# Tuning a minibinder against a Senegalimassilia anaerobia endonuclease

The binder covers the N-terminal helix of this Senegalimassilia anaerobia endonuclease and the neighbouring strands, a surface of small hydrophobic residues mixed with charged ones. All structures and outcomes here come from computational prediction, and real binding may differ.

Target (possibly one domain of the enzyme): MSNLEKRAVDATAAYLCSKGYDVLDMLDGNEAVKIVARDNDTDETVFVSVQLRQRASDAEPAQPQRAEYEAEACEWLADHGNLGKCRFDAVLLTVAGDGRALLRHHINCLGTF

Starting binder, 66 residues: MSEEEVEEALDNMIILLGVFPDLNEEEIENEEELFATSAKSEGLSESERRRGLRFARRIRRMRERQ

Folding the sequences together gives this model.
């Protein structure tokens, strides 16, 4: 994982903490699941992807595929036990000029099923 | 935009989240957007800056425990 990717994951973890999530794990080496968190409002275990767009003019990165999310979530759950309801979220960080960053949090990004 | 500029923006976001946990955001159809309204932490008091830096350190330590 590159230094920029690590910082993007750190910023996402910071965001989730600020929103009241409990960050359970931060994962290196996965394609999709970078953070595992607990949403204390909905009582869900949330598998979170993180993508970084270094400039607002760049094309939006492709969201990880459902198969990658599911496989990586299953691996984590096998090691930690069934924790009840699960959800898949995506976070996109976009760096604007002048040292600002924007964060888009897509809750339940894989939709139905 | 240089890698250093990208790193600074992300580090600033972490610091600001440690000081203002209720940053302005807009929720759109199952989405939440966080807009950092300041590119820099130059408007922070000394105590606010210390709080933001402590938060940033805590986040880094969480990743180091992976």

Each trial mutates the parent sequence, meaning the best binder so far.

## Trial 1

Leu34 to Val, in the binder's second strand, is expected to help. Leucine lies against target Tyr15, whereas valine only grazes target Leu103 and Arg104. Elsewhere, binder Arg63 gains a salt bridge to target Asp28, so the benefit may be indirect. Val34 is carried forward.

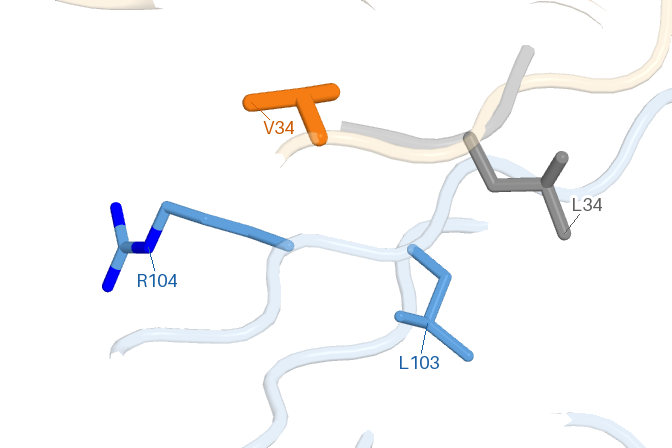
Leu34 to Val near target Leu103 and Arg104, with the old side chain gray, the new one orange and target residues blue. Dashes in these pictures mark polar contacts in a single prediction; the text goes by what most predictions agree on, which may be fewer bonds.

## Trial 2

Glu25 to Arg, Ile59 to Leu and Gln66 to Met are together expected to hurt badly. The variant cannot be placed reliably. In the parent sequence, Glu25 pairs with target Lys19, which arginine could repel, but reshaping Ile59 against the target helix may matter too.

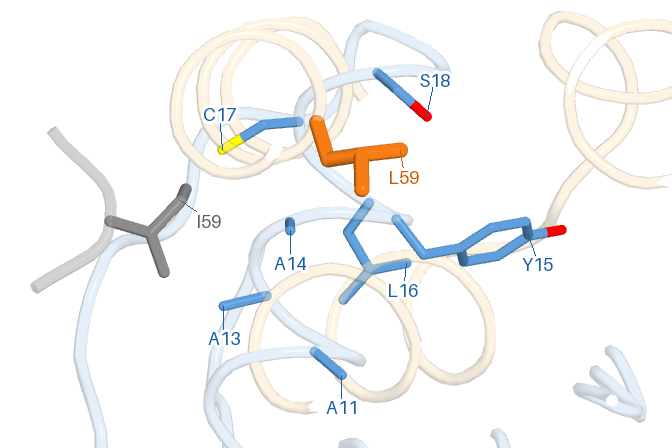
Ile59 to Leu beside target Ala13, Ala14 and Cys17.

## Trial 3

Arg63 to His, in the third helix, should make little difference. Arginine's salt bridges to target Asp10 and Asp28 become hydrogen bonds to the same residues, which plausibly compensates. Arg63 stays.

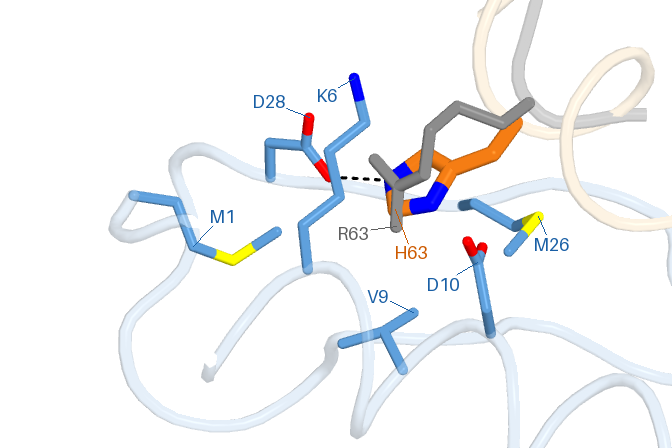
Arg63 to His among target Lys6, Asp10, Met26 and Asp28.

## Trial 4

Combining Val6 to Asn, Ile14 to Asn and Arg58 to Ala is expected to hurt severely. No dependable complex emerges. In the first helix, Val6 covers target Leu4, and Ile14 covers target Ala11 and Ala14. Polar amides probably suit these greasy spots poorly.

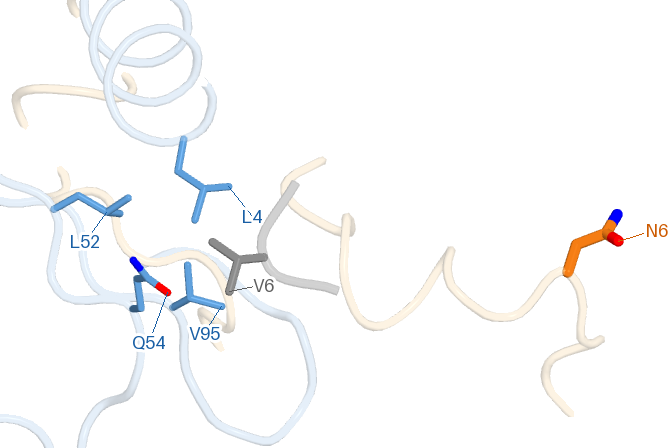
Val6 to Asn near target Leu4, Leu52, Gln54 and Val95.

## Trial 5

Glu25 to Gln, Arg58 to Met and Met62 to Gln are expected to hurt. The salt bridge to target Lys19 disappears, and Met58 finds no lasting partner. Gln62 hydrogen-bonds to the backbone of target Val23 but gives up methionine's contact with target Cys17. Either loss could be responsible.

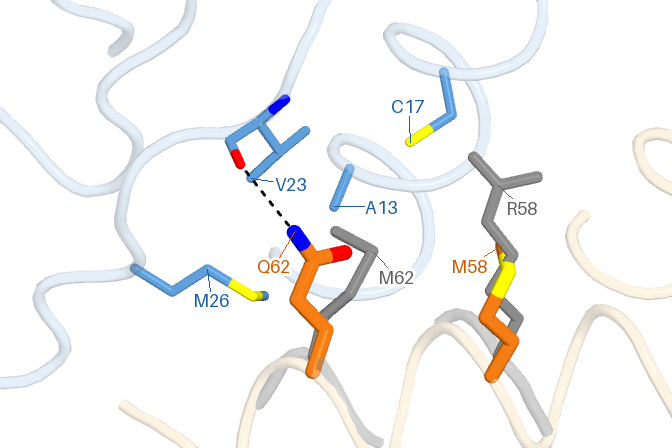
Met62 to Gln and Arg58 to Met near target Cys17 and Val23.

## Trial 6

With Glu33 to Asp, the prediction is essentially unchanged. Both acids merely brush the target strand around Arg104, so shortening the side chain seems to cost little. Glu33 stays.

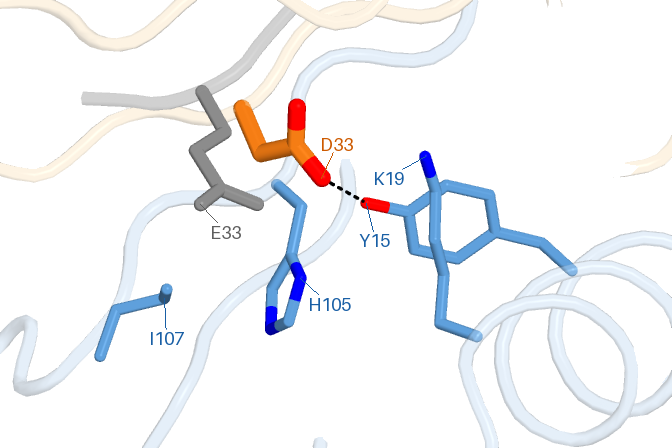
Glu33 to Asp, with target Tyr15, Lys19, His105 and Ile107.

## Trial 7

Leu17 to Arg, Lys40 to Ile and Gln66 to Phe are expected to hurt greatly. The binder's position becomes uncertain. Arginine puts a charge where leucine meets target Ala14 and Tyr15, while the other mutations remove polar side chains from residues that hydrogen-bond to the target backbone.

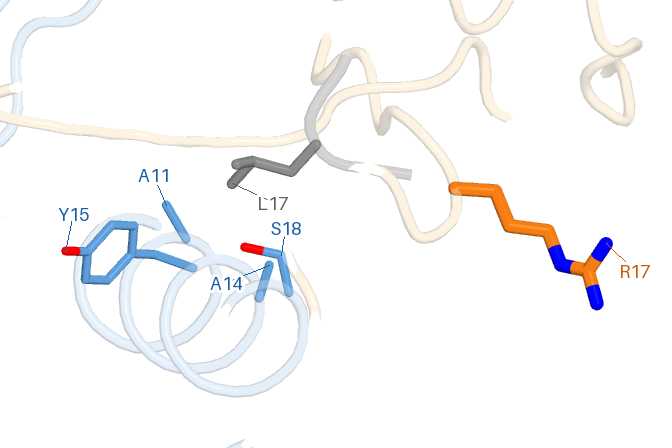
Leu17 to Arg beside target Ala14, Tyr15 and Ser18.

## Trial 8

For Leu10 to Tyr, Glu33 to Gln and Val34 back to Leu, the expectation is that they hurt considerably. No convincing arrangement is found. Leu10 fits among target Arg7, Ala8 and Leu52, where tyrosine may be too bulky, and the reversion also undoes the first trial's gain.

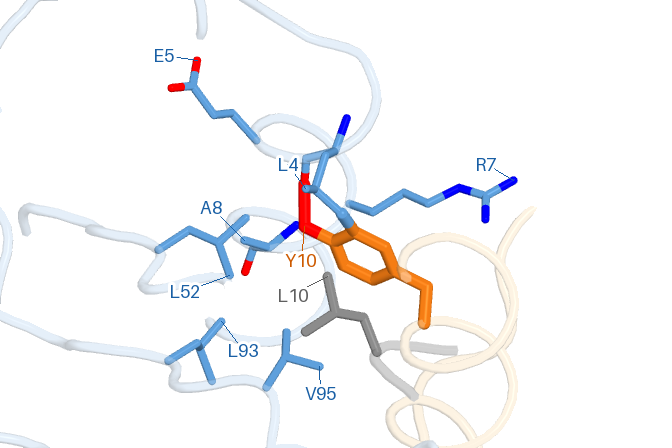
Leu10 to Tyr among target Arg7, Ala8, Leu52 and Leu93.

## Trial 9

Val6 to Ile, Leu17 to Thr and Glu32 to Arg are expected to hurt a lot. The docking is unreliable. Threonine may cover target Ala14 and Tyr15 less well than leucine, though the other mutations cannot be cleared.

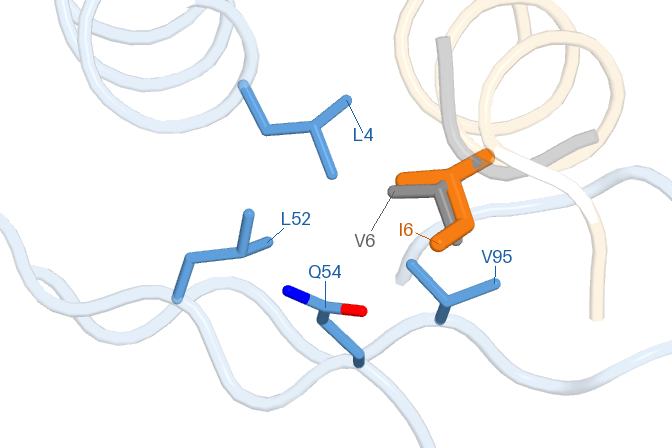
Val6 to Ile near target Leu4, Gln54 and Val95.

## Trial 10

Together, Ile14 to Val and Ile59 to Thr are expected to hurt sharply. The binder has no well-defined placement. Both isoleucines rest against target Asp10 and Ala14. Alanine offers little bulk, so smaller partners probably leave gaps.

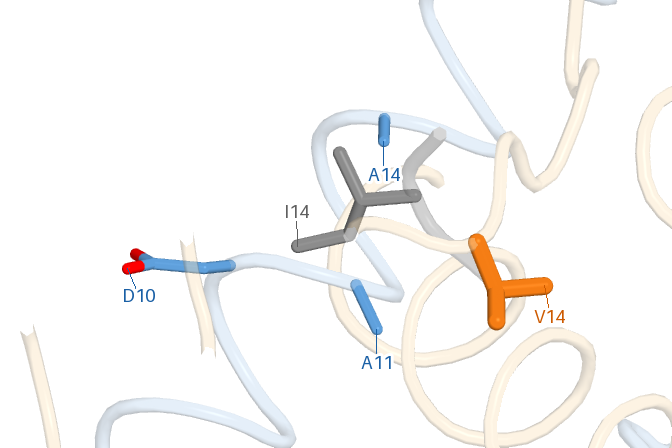
Ile14 to Val facing target Asp10, Ala11 and Ala14.

## Trial 11

Ala36 to Phe and Ser38 to Phe are expected to help. The original residues, at the second strand's end and in the helix after it, hardly reach the target. Phe36 now lies against target Ala101 and Phe38 against target Gly99, Arg100 and Ala101.

Backbone hydrogen bonds also form from binder Phe36 to target Ala101, Phe38 to target Gly99, and Asn30 to target Ile107. The rings may steady a longer strand pairing, although their separate contributions are unknown. Both are kept.

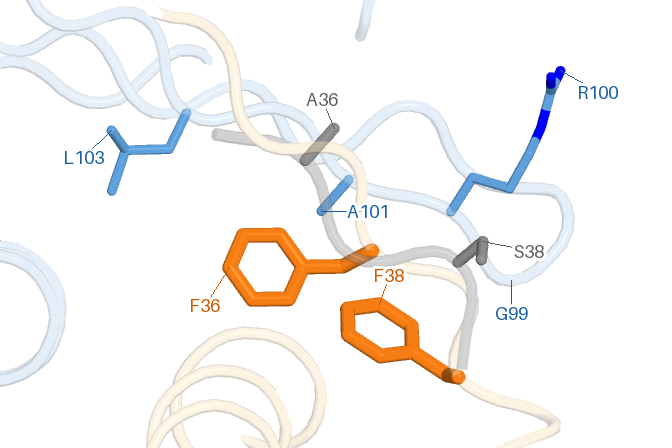
Ala36 to Phe and Ser38 to Phe along target Gly99, Arg100 and Ala101.

## Trial 12

Glu3 to Arg with Ile59 to Asn is expected to hurt heavily. The complex is no longer predicted with confidence. Glu3 touches target Leu4, but the likelier culprit is a polar amide replacing isoleucine over target Ala13 and Ala14.

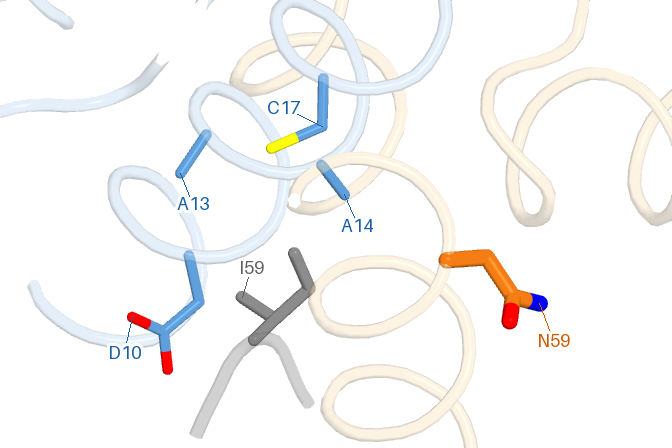
Ile59 to Asn near target Asp10, Ala13, Ala14 and Cys17.

## Trial 13

Val6 to Leu, Glu32 to Arg and Glu33 to Asp are expected to help. Leu6 adds target Val95 to its contacts with target Leu4 and Gln54, and Asp33 forms a salt bridge to target Arg104. Arg32 loses glutamate's links to target Tyr15 and Lys19 but retains the backbone bond to target His105.

Asp33 alone was neutral earlier, and Arg32 also appeared in a much poorer variant, so the credit stays with the combination. All three enter the parent sequence.

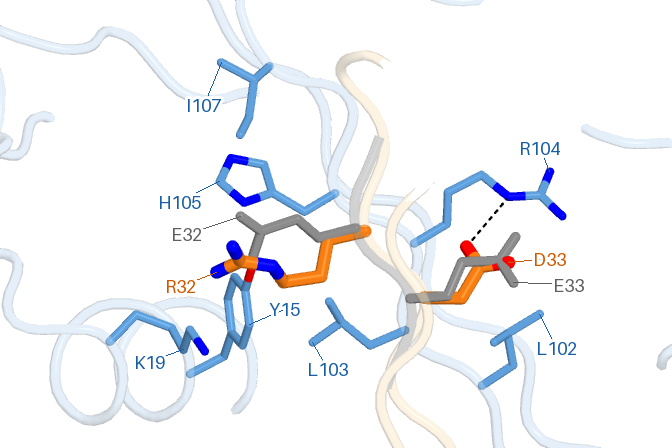
Glu32 to Arg and Glu33 to Asp near target Lys19, Arg104 and His105.

## Trial 14

Asp22 to Gln and Arg32 to Phe are expected to hurt substantially. No trustworthy binding mode remains. Asp22, in a loop, has no stable partner, and Arg32 binds target His105 through its backbone, so the contacts do not explain this result.

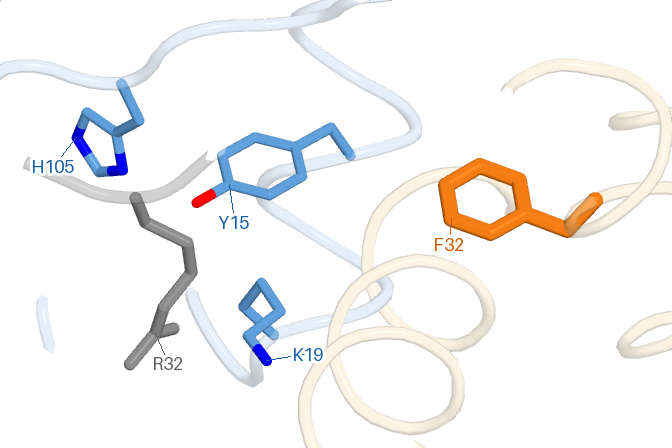
Arg32 to Phe near target Tyr15, Lys19 and His105.

## Trial 15

Leu6 to Phe, Pro21 to His and Phe36 to Met are expected to hurt markedly. Where the binder sits is unclear. A ring may crowd leucine's niche between target Leu4 and Val95, or methionine may cover target Ala101 less well.

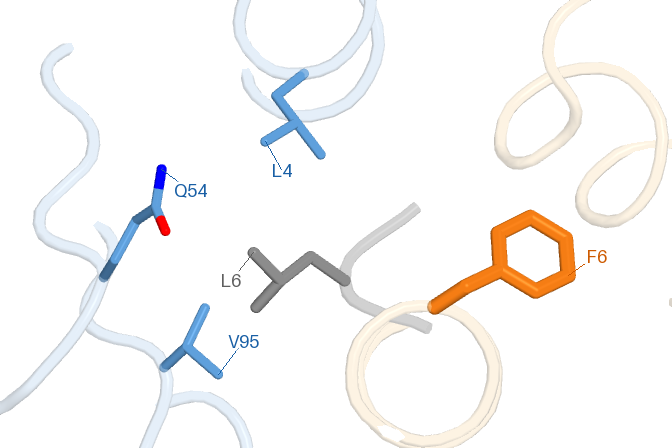
Leu6 to Phe among target Leu4, Gln54 and Val95.

## Trial 16

Glu7 to Gln, Ala9 to Ile and Asp22 to Asn are, as a set, expected to hurt. Ile9 makes firmer contact with target Val95, and Asn22 hydrogen-bonds to target Lys19. However, the salt bridge from Glu7 to target Arg7 becomes a hydrogen bond, which may outweigh those gains.

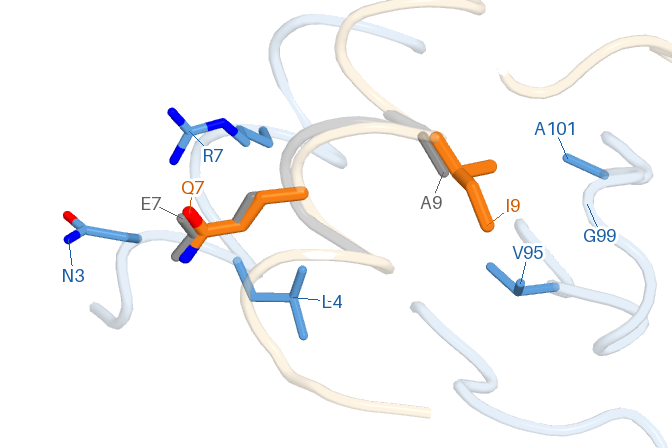
Glu7 to Gln and Ala9 to Ile near target Arg7 and Val95.

## Trial 17

Glu8 to Arg, Pro21 to Lys and Phe35 to Tyr are expected to help. Binder positions 8 and 21 make no persistent target contact before or after, and either ring at 35 lies against target Leu102. Binder Met13 regains contact with target Leu103, but the contacts offer no clear explanation. All three are retained.

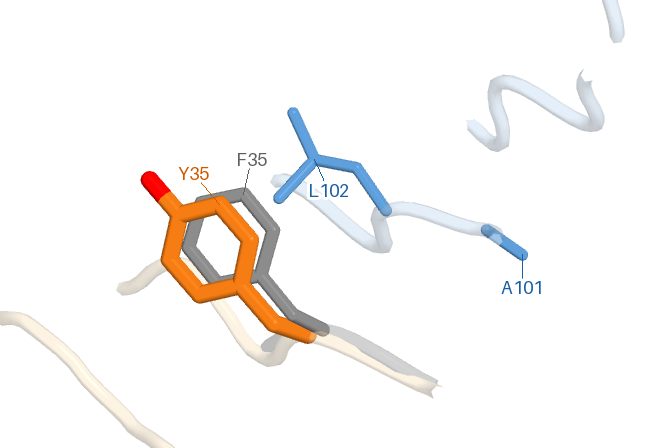
Phe35 to Tyr beside target Ala101 and Leu102.

## What this target wants from a binder

The last variant is the best overall, predicted to be far better than the start and to have a confident interface.

Final binder: MSEEELERALDNMIILLGVFKDLNEEEIENERDVYFTFAKSEGLSESERRRGLRFARRIRRMRERQ

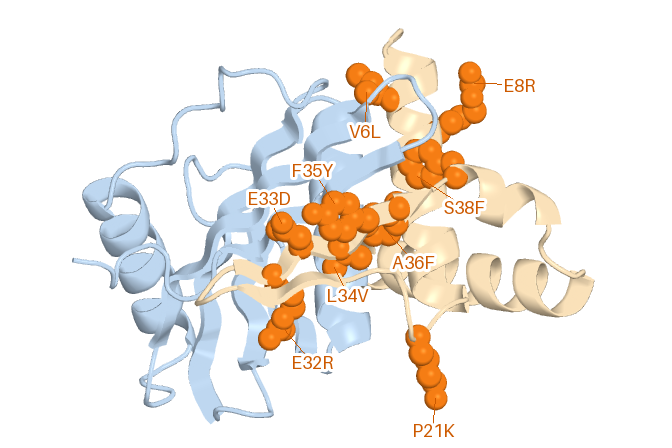
The final complex, with the target pale blue, the binder pale orange and side chains that differ from the start as orange spheres.

The predictions favor aliphatic side chains against the target's N-terminal helix: leucine at binder positions 6, 10 and 17, and isoleucine at 14 and 59. Binder Met13, Phe55 and Met62 extend this hydrophobic face.

They also favor a binder strand paired backbone to backbone with target Gly99 through Ile107, carrying valine at 34 and aromatic rings at 35, 36 and nearby 38.

Around this core, binder acids meet target bases: Glu7 and Asp11 with Arg7, Glu25 with Lys19, and Glu31 and Asp33 with Arg104. Binder position 63 suits a hydrogen-bond donor, arginine or histidine, facing target Asp10 and Asp28.

The changes to avoid appear to be polar or smaller residues at binder positions 14, 17 and 59, aromatic bulk at 6 and 10, and loss of the acids at 7 and 25. These were all tested alongside other mutations, so each warning is an inference.